# Nanobody substitutions against V-type ATP synthase subunit F

The target is V-type ATP synthase subunit F from Chloroflexota.

Target sequence: MLKDDTTMRMYVIGNEDAVLGFSLVGVDGRAVRNASDLSATLDACLNDETVGLLLITADVSPWARERIDELKVTSTSPLVVEIPGENTGTRYDSLTDFVQRAMGIQLGGE

Starting nanobody, numbered sequentially along the chain: QVQLVESGGGMVQPGGSLRLSCAASGFTIRRSIMSWVRRAPGKGPEWVSTIIVNVGFISYAESVEGRFTISRDNAKNTLYLQMNSLKPEDTALYYCAKLKNFDLLSGKVYWGQGTQVTVSS

In silico complex, binder last:
């Protein structure tokens, strides 16, 4: 058991297109269709010690707005990140694109 | 309480190498999203590289891929950027950055004062 590295996995919660797109680059996930699905999936992910980064698409995050806003600030395992829910054409670049946008916004604010 | 202190910059000839360090305090880099960003003279900031340590995610800007390597030492809580095959266009002030949260509308970044890299003959 001690041969396990400390590398945790990424997990995406969102619409079907987003989940499919991330699956093409090896990121597991679950498509959710309503607030009940989202709440149950969040519970499962927060109790799963193997999940280090939880990606939630912006089209579904309103269904648990207050909870997700708190998680984005307070959770460190998993780290909780809200990402755009659109455009799966270059899905393998979506996380990189998100990081670049966040850095651009932050750097422009200096 | 979050502090980031960059070091390791200097003057180097084209084709040379440098290793930048970013000593972090007030948080653990293992549970963080960390980036290197640079600002060339007369230009806006440019993203260089990102690491998400606990999931093993690493990404680079196209302009540096294959030449730069981001890494870390969790025990020392220190982030590194190994820069090889340096070019004059790599001349910039290099910053280590920590993302506070990930929100499309209100993301926050902590960053240090930077370390200067100058590539010229």
């Amino acid at each position: 058991m001690l041969k396990d590295d400390t590398t945790m996995r990424m997990y995406v919660i969102g619409n079907e297109d987003a989940v499919l797109g991330f699956s093409l680059v090896g990121v597991d996930g679950r498509a959710v269709r309503n607030a009940s699905d989202l709440s149950a999936t969040l519970d499962a992910c927060l109790n799963d010690e193997t999940v280090g980064l939880l990606l939630i698409t912006a089209d579904v995050s309103p269904w648990a707005r207050e909870r997700i806003d708190e998680l984005k600030v307070t959770s460190t395992s998993p780290l909780v990140v809200e990402i755009p829910g659109e455009n799966t054409g270059t899905r393998y670049d979506s996380l990189t694109d998100f990081v670049q946008r966040a850095m651009g916004i932050q750097l422009g604010g200096e | 309480q979050v502090q980031l202190v960059e070091s390791g910059g200097g003057m180097v000839q084209p084709g040379g190498s440098l290793r930048l360090s970013c000593a972090a305090s007030g948080f653990t880099i293992r549970r963080s999203i960390m980036s290197w960003v640079r600002r060339a003279p007369g230009k806006g900031p440019e993203w260089v590289s990102t690491i998400i340590v606990n999931v093993g995610f690493i990404s680079y800007a196209e302009s540096v891929e294959g030449r730069f390597t981001i890494s870390r030492d969790n025990a020392k809580n220190t982030l590194y950027l190994q820069m090889n095959s340096l070019k004059p266009e790599d001349t910039a002030l290099y910053y280590c950055a920590k993302l506070k949260n990930f929100d499309l509308l209100s993301g926050k970044v902590y960053w240090g004062q930077g370390t200067q890299v100058t590539v010229s003959s």

All structures and binding effects described here are computed predictions, not experimental measurements.

## 1. I52F and D103N

With I52F and D103N, the nanobody is predicted to bind worse than the starting sequence, which remains the parent. Its I52 in CDR2 only grazes target L53 and L79, while D103 in CDR3 forms a salt bridge with target K72. The variant cannot be placed reliably, but losing that charge is one plausible cost.

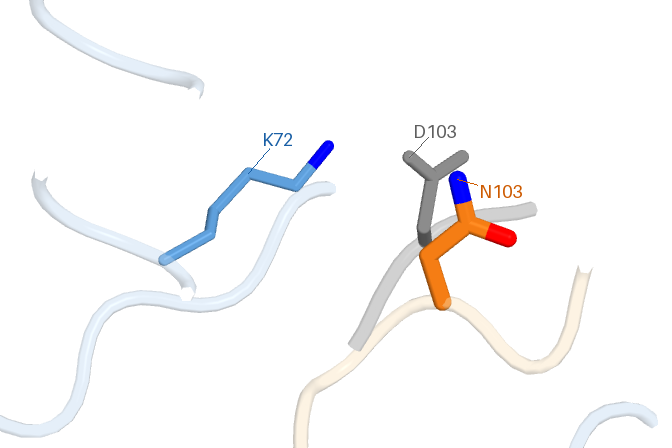
D103N overlaid on the parent's pose near target K72, with the old side chain gray, the new one orange and target residues blue. The close-ups each come from a single predicted structure, whose polar contacts are dashed; the text follows the consensus of the predictions, so the two can differ.

## 2. S35M and K108S

S35M with K108S leaves predicted affinity about the same, and neither is kept. Methionine in CDR1 lies against target M103, as serine did. In CDR3, S108 lacks the backbone hydrogen bond that K108 made to target Q106. Changes elsewhere may offset each other: binder R30 gains a salt bridge to target D4, while binder S59 loses its hydrogen bond to target T96.

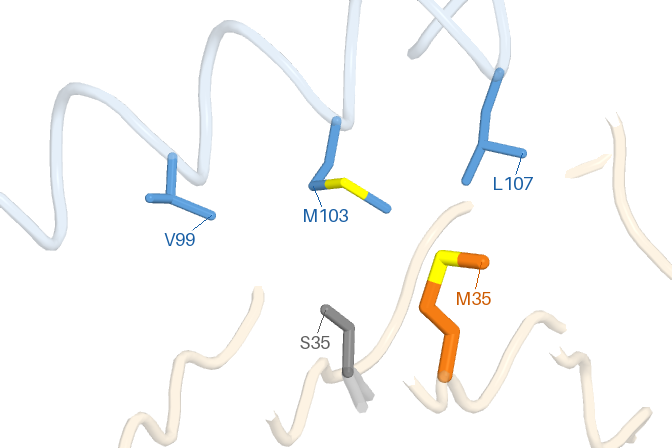
S35M beside target V99, M103 and L107.

## 3. N54V and F57W

The CDR2 substitutions N54V and F57W bring a predicted gain and enter the parent sequence. Valine keeps the main-chain pairing with target M8 and the packing against M8 and G52, though it gives up a hydrogen bond to G52. The ring at binder position 57 shifts from target M10 and L95 to the helical L95, T96 and V99. The larger indole may cover that helix better, but neither substitution is tested alone.

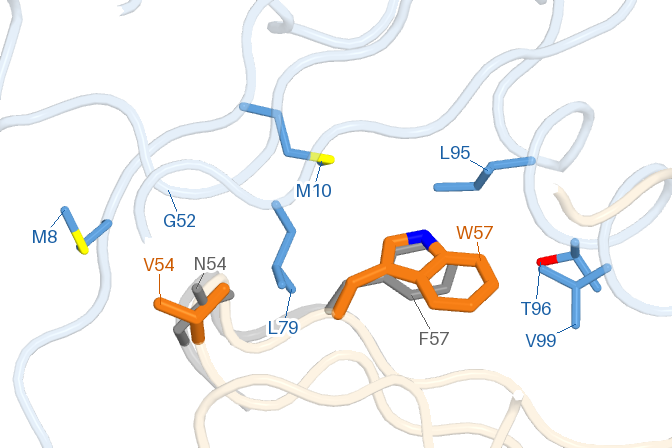
N54V and F57W among target M8, M10, G52, L95, T96 and V99.

## 4. I33A and G107L

Combining I33A and G107L produces a large predicted loss. In the parent, I33 brushes target V81 and G107 makes a backbone hydrogen bond to target Q106. With no dependable model of the variant, we can only infer that leucine restricts CDR3 or that alanine removes support within CDR1.

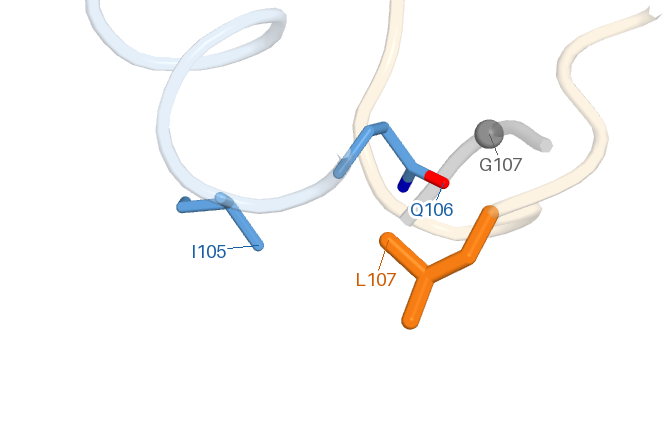
G107L superimposed on the parent's pose beside target I105 and Q106.

## 5. I33V and V54L

The design carrying I33V and V54L ranks worse than the parent sequence. Binder I33 has only marginal contact with target V81, whereas V54 sits against target M8 and G52. Leucine lacks the β-branching that favors an extended backbone, which could matter for pairing with M8, but the variant's placement is uncertain.

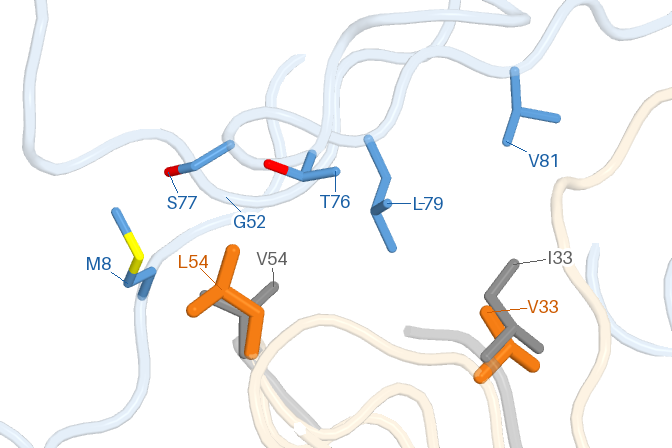
V54L and I33V with target M8, G52, L79 and V81.

## 6. V55E and W57M

Predicted affinity falls sharply with V55E and W57M. The parent's V55 nestles among target R9, M10, G52 and L53, and its W57 covers target L95, T96 and V99. No convincing complex emerges. Glutamate would put a charge into largely nonpolar packing, and methionine would replace a broad ring with a flexible chain.

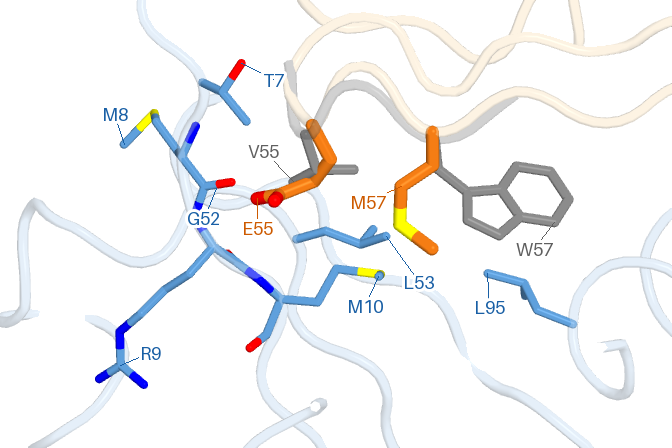
W57M and V55E laid onto the parent's pose, with target R9, M10, G52, L53 and L95.

## 7. T50M and V55L

T50M plus V55L is computed to be strongly unfavorable. Binder T50 normally meets target V99, and V55 fits between target M10 and L53 and their neighbors. Both replacements are longer, so crowding is a reasonable guess, although there is no trustworthy pose to confirm it.

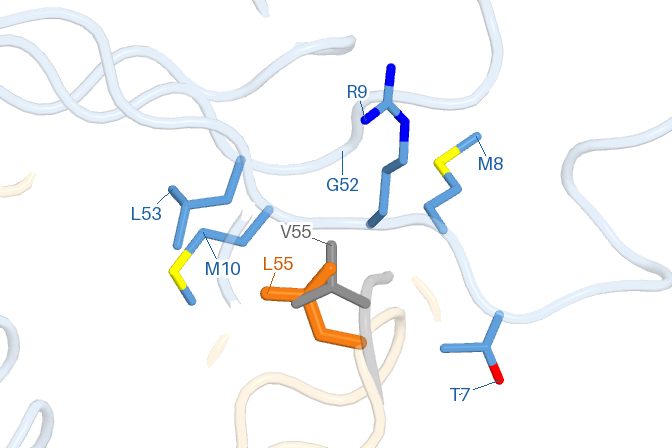
V55L near target R9, M10, G52 and L53.

## 8. F102G and V109F

The CDR3 pair F102G and V109F is predicted to bind better and is carried forward. Binder position 102 gives up its packing against target L79 and V81, leaving glycine lightly touching K72 and V80 through E82. Meanwhile, binder F109 rests against target M103 and Q106, which valine scarcely reached. The benefit could come from that added packing, from greater freedom in the loop, or from both.

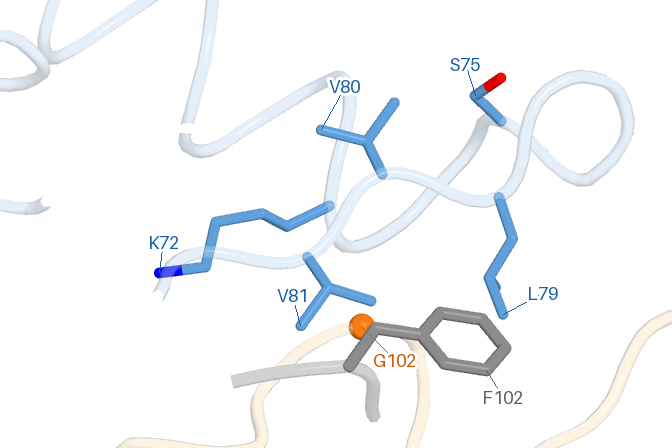
F102G with target K72, L79, V80 and V81.

## 9. G102E and L104W

Against this new parent, G102E with L104W ranks far worse. Glutamate lands on target V81, a nonpolar partner poorly suited to a carboxylate. Tryptophan contacts target F98 and V99, whereas leucine touched V81, F98 and A102. Binder R30 and R31 also lose hydrogen bonds to the target, suggesting that the disturbance reaches CDR1.

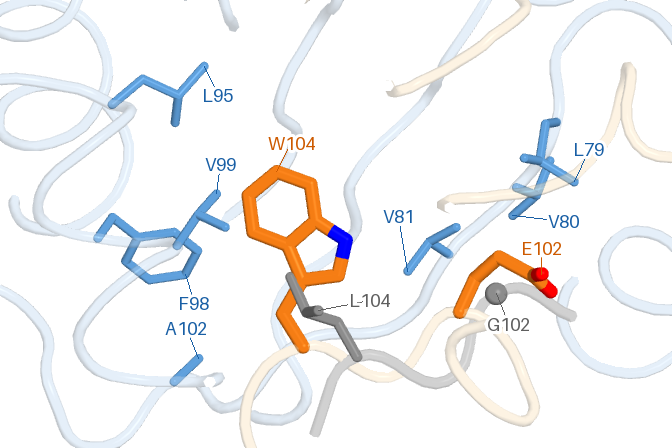
L104W and G102E among target V81, F98, V99 and A102.

## 10. R31M and F109L

A large predicted loss follows R31M and F109L. Binder R31 lies against target T76 and hydrogen-bonds to S77, while methionine only skims T76 and L79. Leucine likewise loosens the contact that binder F109 made with target M103 and Q106. Either weakened patch could contribute.

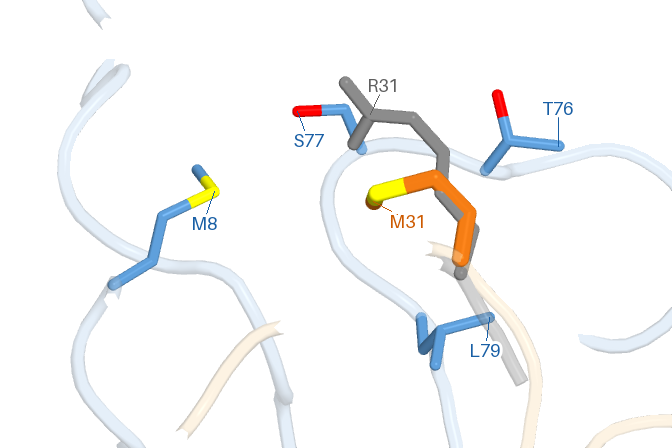
R31M beside target T76, S77 and L79.

## 11. G102F and L105P

With G102F and L105P, the design is predicted to bind much worse. In the parent, G102 lies lightly along target V80 through E82, and L105 contacts target E82 and F98. The variant has no reliable pose. Earlier parents accommodated F102, so suspicion falls partly on proline constraining CDR3.

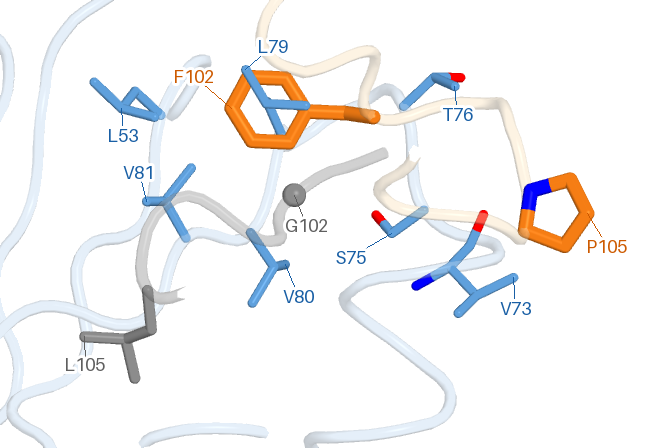
L105P and G102F overlaid on the parent's pose, with target L79, V80 and V81.

## 12. R31H and L104W

R31H together with L104W is computed to be unfavorable. Histidine stays against target T76 but loses arginine's hydrogen bond to S77. Tryptophan keeps leucine's partners and adds target I83 and V99, and both G102 and W104 of the binder gain main-chain hydrogen bonds with target E82. These mostly richer contacts do not readily explain the loss.

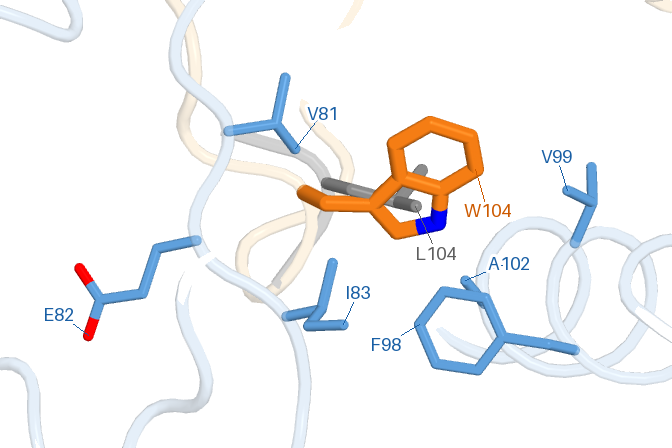
L104W among target V81, E82, I83, F98, V99 and A102.

## 13. V55F and D103W

Predicted affinity falls steeply for V55F with D103W. Phenylalanine would need more room than valine beside target M10 and L53, and tryptophan cannot reproduce aspartate's salt bridge to target K72. Both explanations are tentative because the complex is not modelled with confidence.

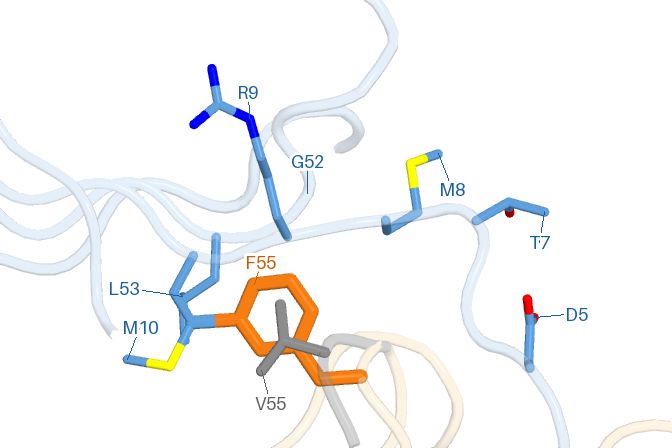
V55F with target M8, R9, M10, G52 and L53.

## 14. V54L and L105P

The V54L and L105P design ranks far worse than the parent. Each position keeps its target partners, M8 and G52 for leucine and E82 and F98 for proline, so the direct contacts explain little. Binder D103 now approaches the like-charged target E82, and binder N101 leaves target V73, which may reflect a less favorable CDR3 shape.

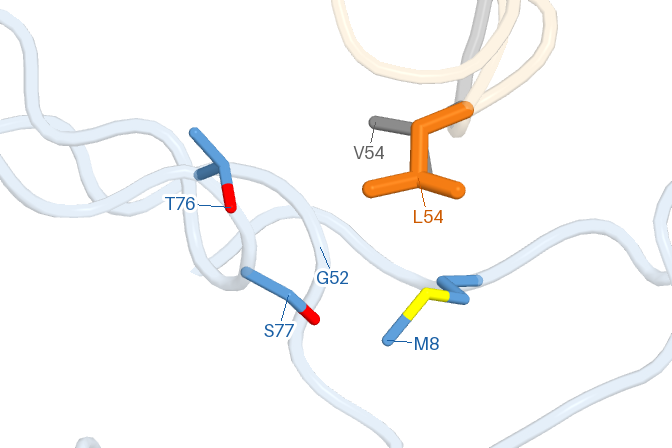
V54L near target M8, G52, T76 and S77.

## 15. V54I and L105V

V54I and L105V give a large predicted gain, and both join the parent sequence. Isoleucine retains valine's β-branching and its contacts with target M8 and G52. Binder V105 leaves target F98 to lie along E82, I83 and P84, while binder G102 gains a main-chain hydrogen bond with target E82. Binder W47 and S59 also settle against target T96. CDR3 may now follow the target strand more closely, though the two substitutions cannot be separated.

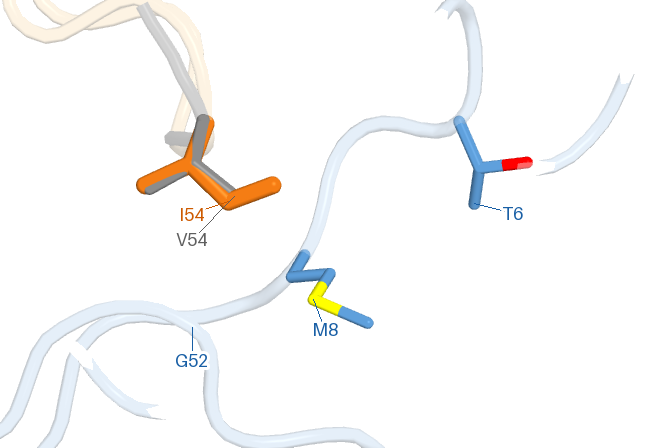
V54I beside target T6, M8 and G52.

## 16. I54T and G102T

Introducing I54T and G102T is computed to be highly unfavorable. Binder T54 loses the main-chain pairing with target M8 and makes only glancing contacts. Binder T102 keeps its pairing with target E82, touches V81 and hydrogen-bonds to the backbone of K72 and V80. The contacts therefore point toward position 54 as the likelier cost.

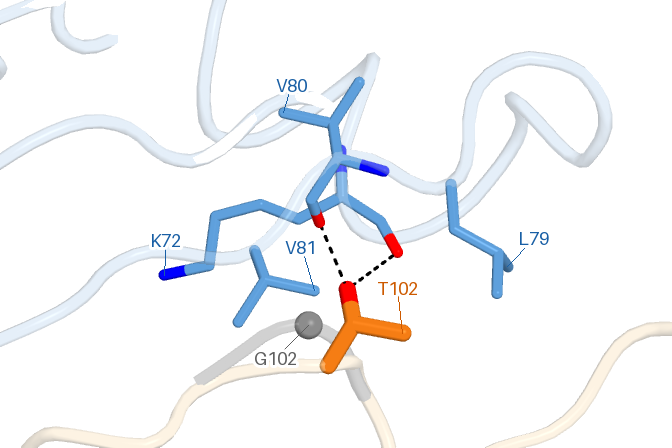
G102T with target K72, L79, V80 and V81.

## 17. T50F and V55F

With T50F and V55F, the nanobody is predicted to bind far worse. Aromatic rings replace compact side chains facing target V99 and the site around target M10 and L53. No credible pose results, but overfilling would be consistent with the other enlargements at these positions.

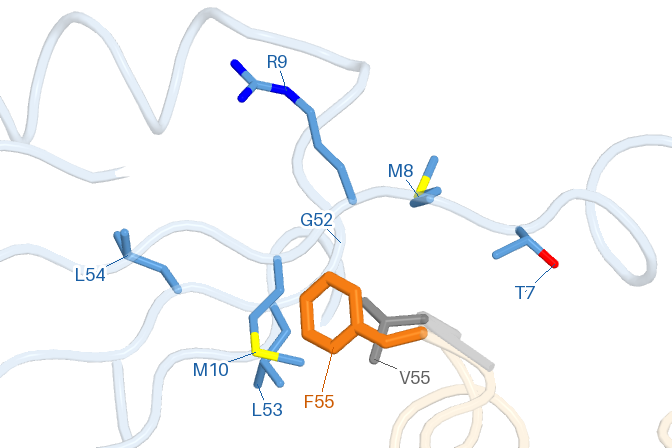
V55F superimposed on the parent's pose near target R9, M10, G52 and L53.

## What this target wants from a binder

Design 15 is the best overall and ranks far better than the start, with a confidently predicted interface. It carries N54I, F57W, F102G, L105V and V109F.

Final sequence: QVQLVESGGGMVQPGGSLRLSCAASGFTIRRSIMSWVRRAPGKGPEWVSTIIVIVGWISYAESVEGRFTISRDNAKNTLYLQMNSLKPEDTALYYCAKLKNGDLVSGKFYWGQGTQVTVSS

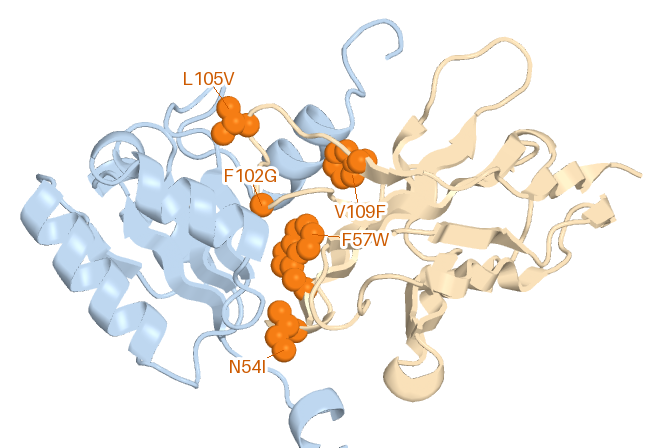
The final complex, with the target pale blue, the binder pale orange and side chains that differ from the start as orange spheres.

The predictions favor main-chain pairing at two sites, each supported by well-fitted nonpolar side chains. In CDR2, that means a β-branched hydrophobic residue at 54 against target M8 and G52, valine at 55 beside target M10 and L53, and tryptophan at 57 across target L95, T96 and V99. In CDR3, G102 and L104 pair with the backbone of target E82, and a compact V105 follows the chain to target P84. Around these sites, the favored design keeps R31 against target T76, the acidic D103 opposite target K72 and the aromatic F109 on target M103.

The predictions disfavor designs with extra bulk at binder positions 50, 55 or 104, glutamate at 55 or 102, leucine or threonine at 54, proline at 105, or loss of the charge at 31 or 103. Because every substitution comes paired with another, these preferences at individual positions remain inferences.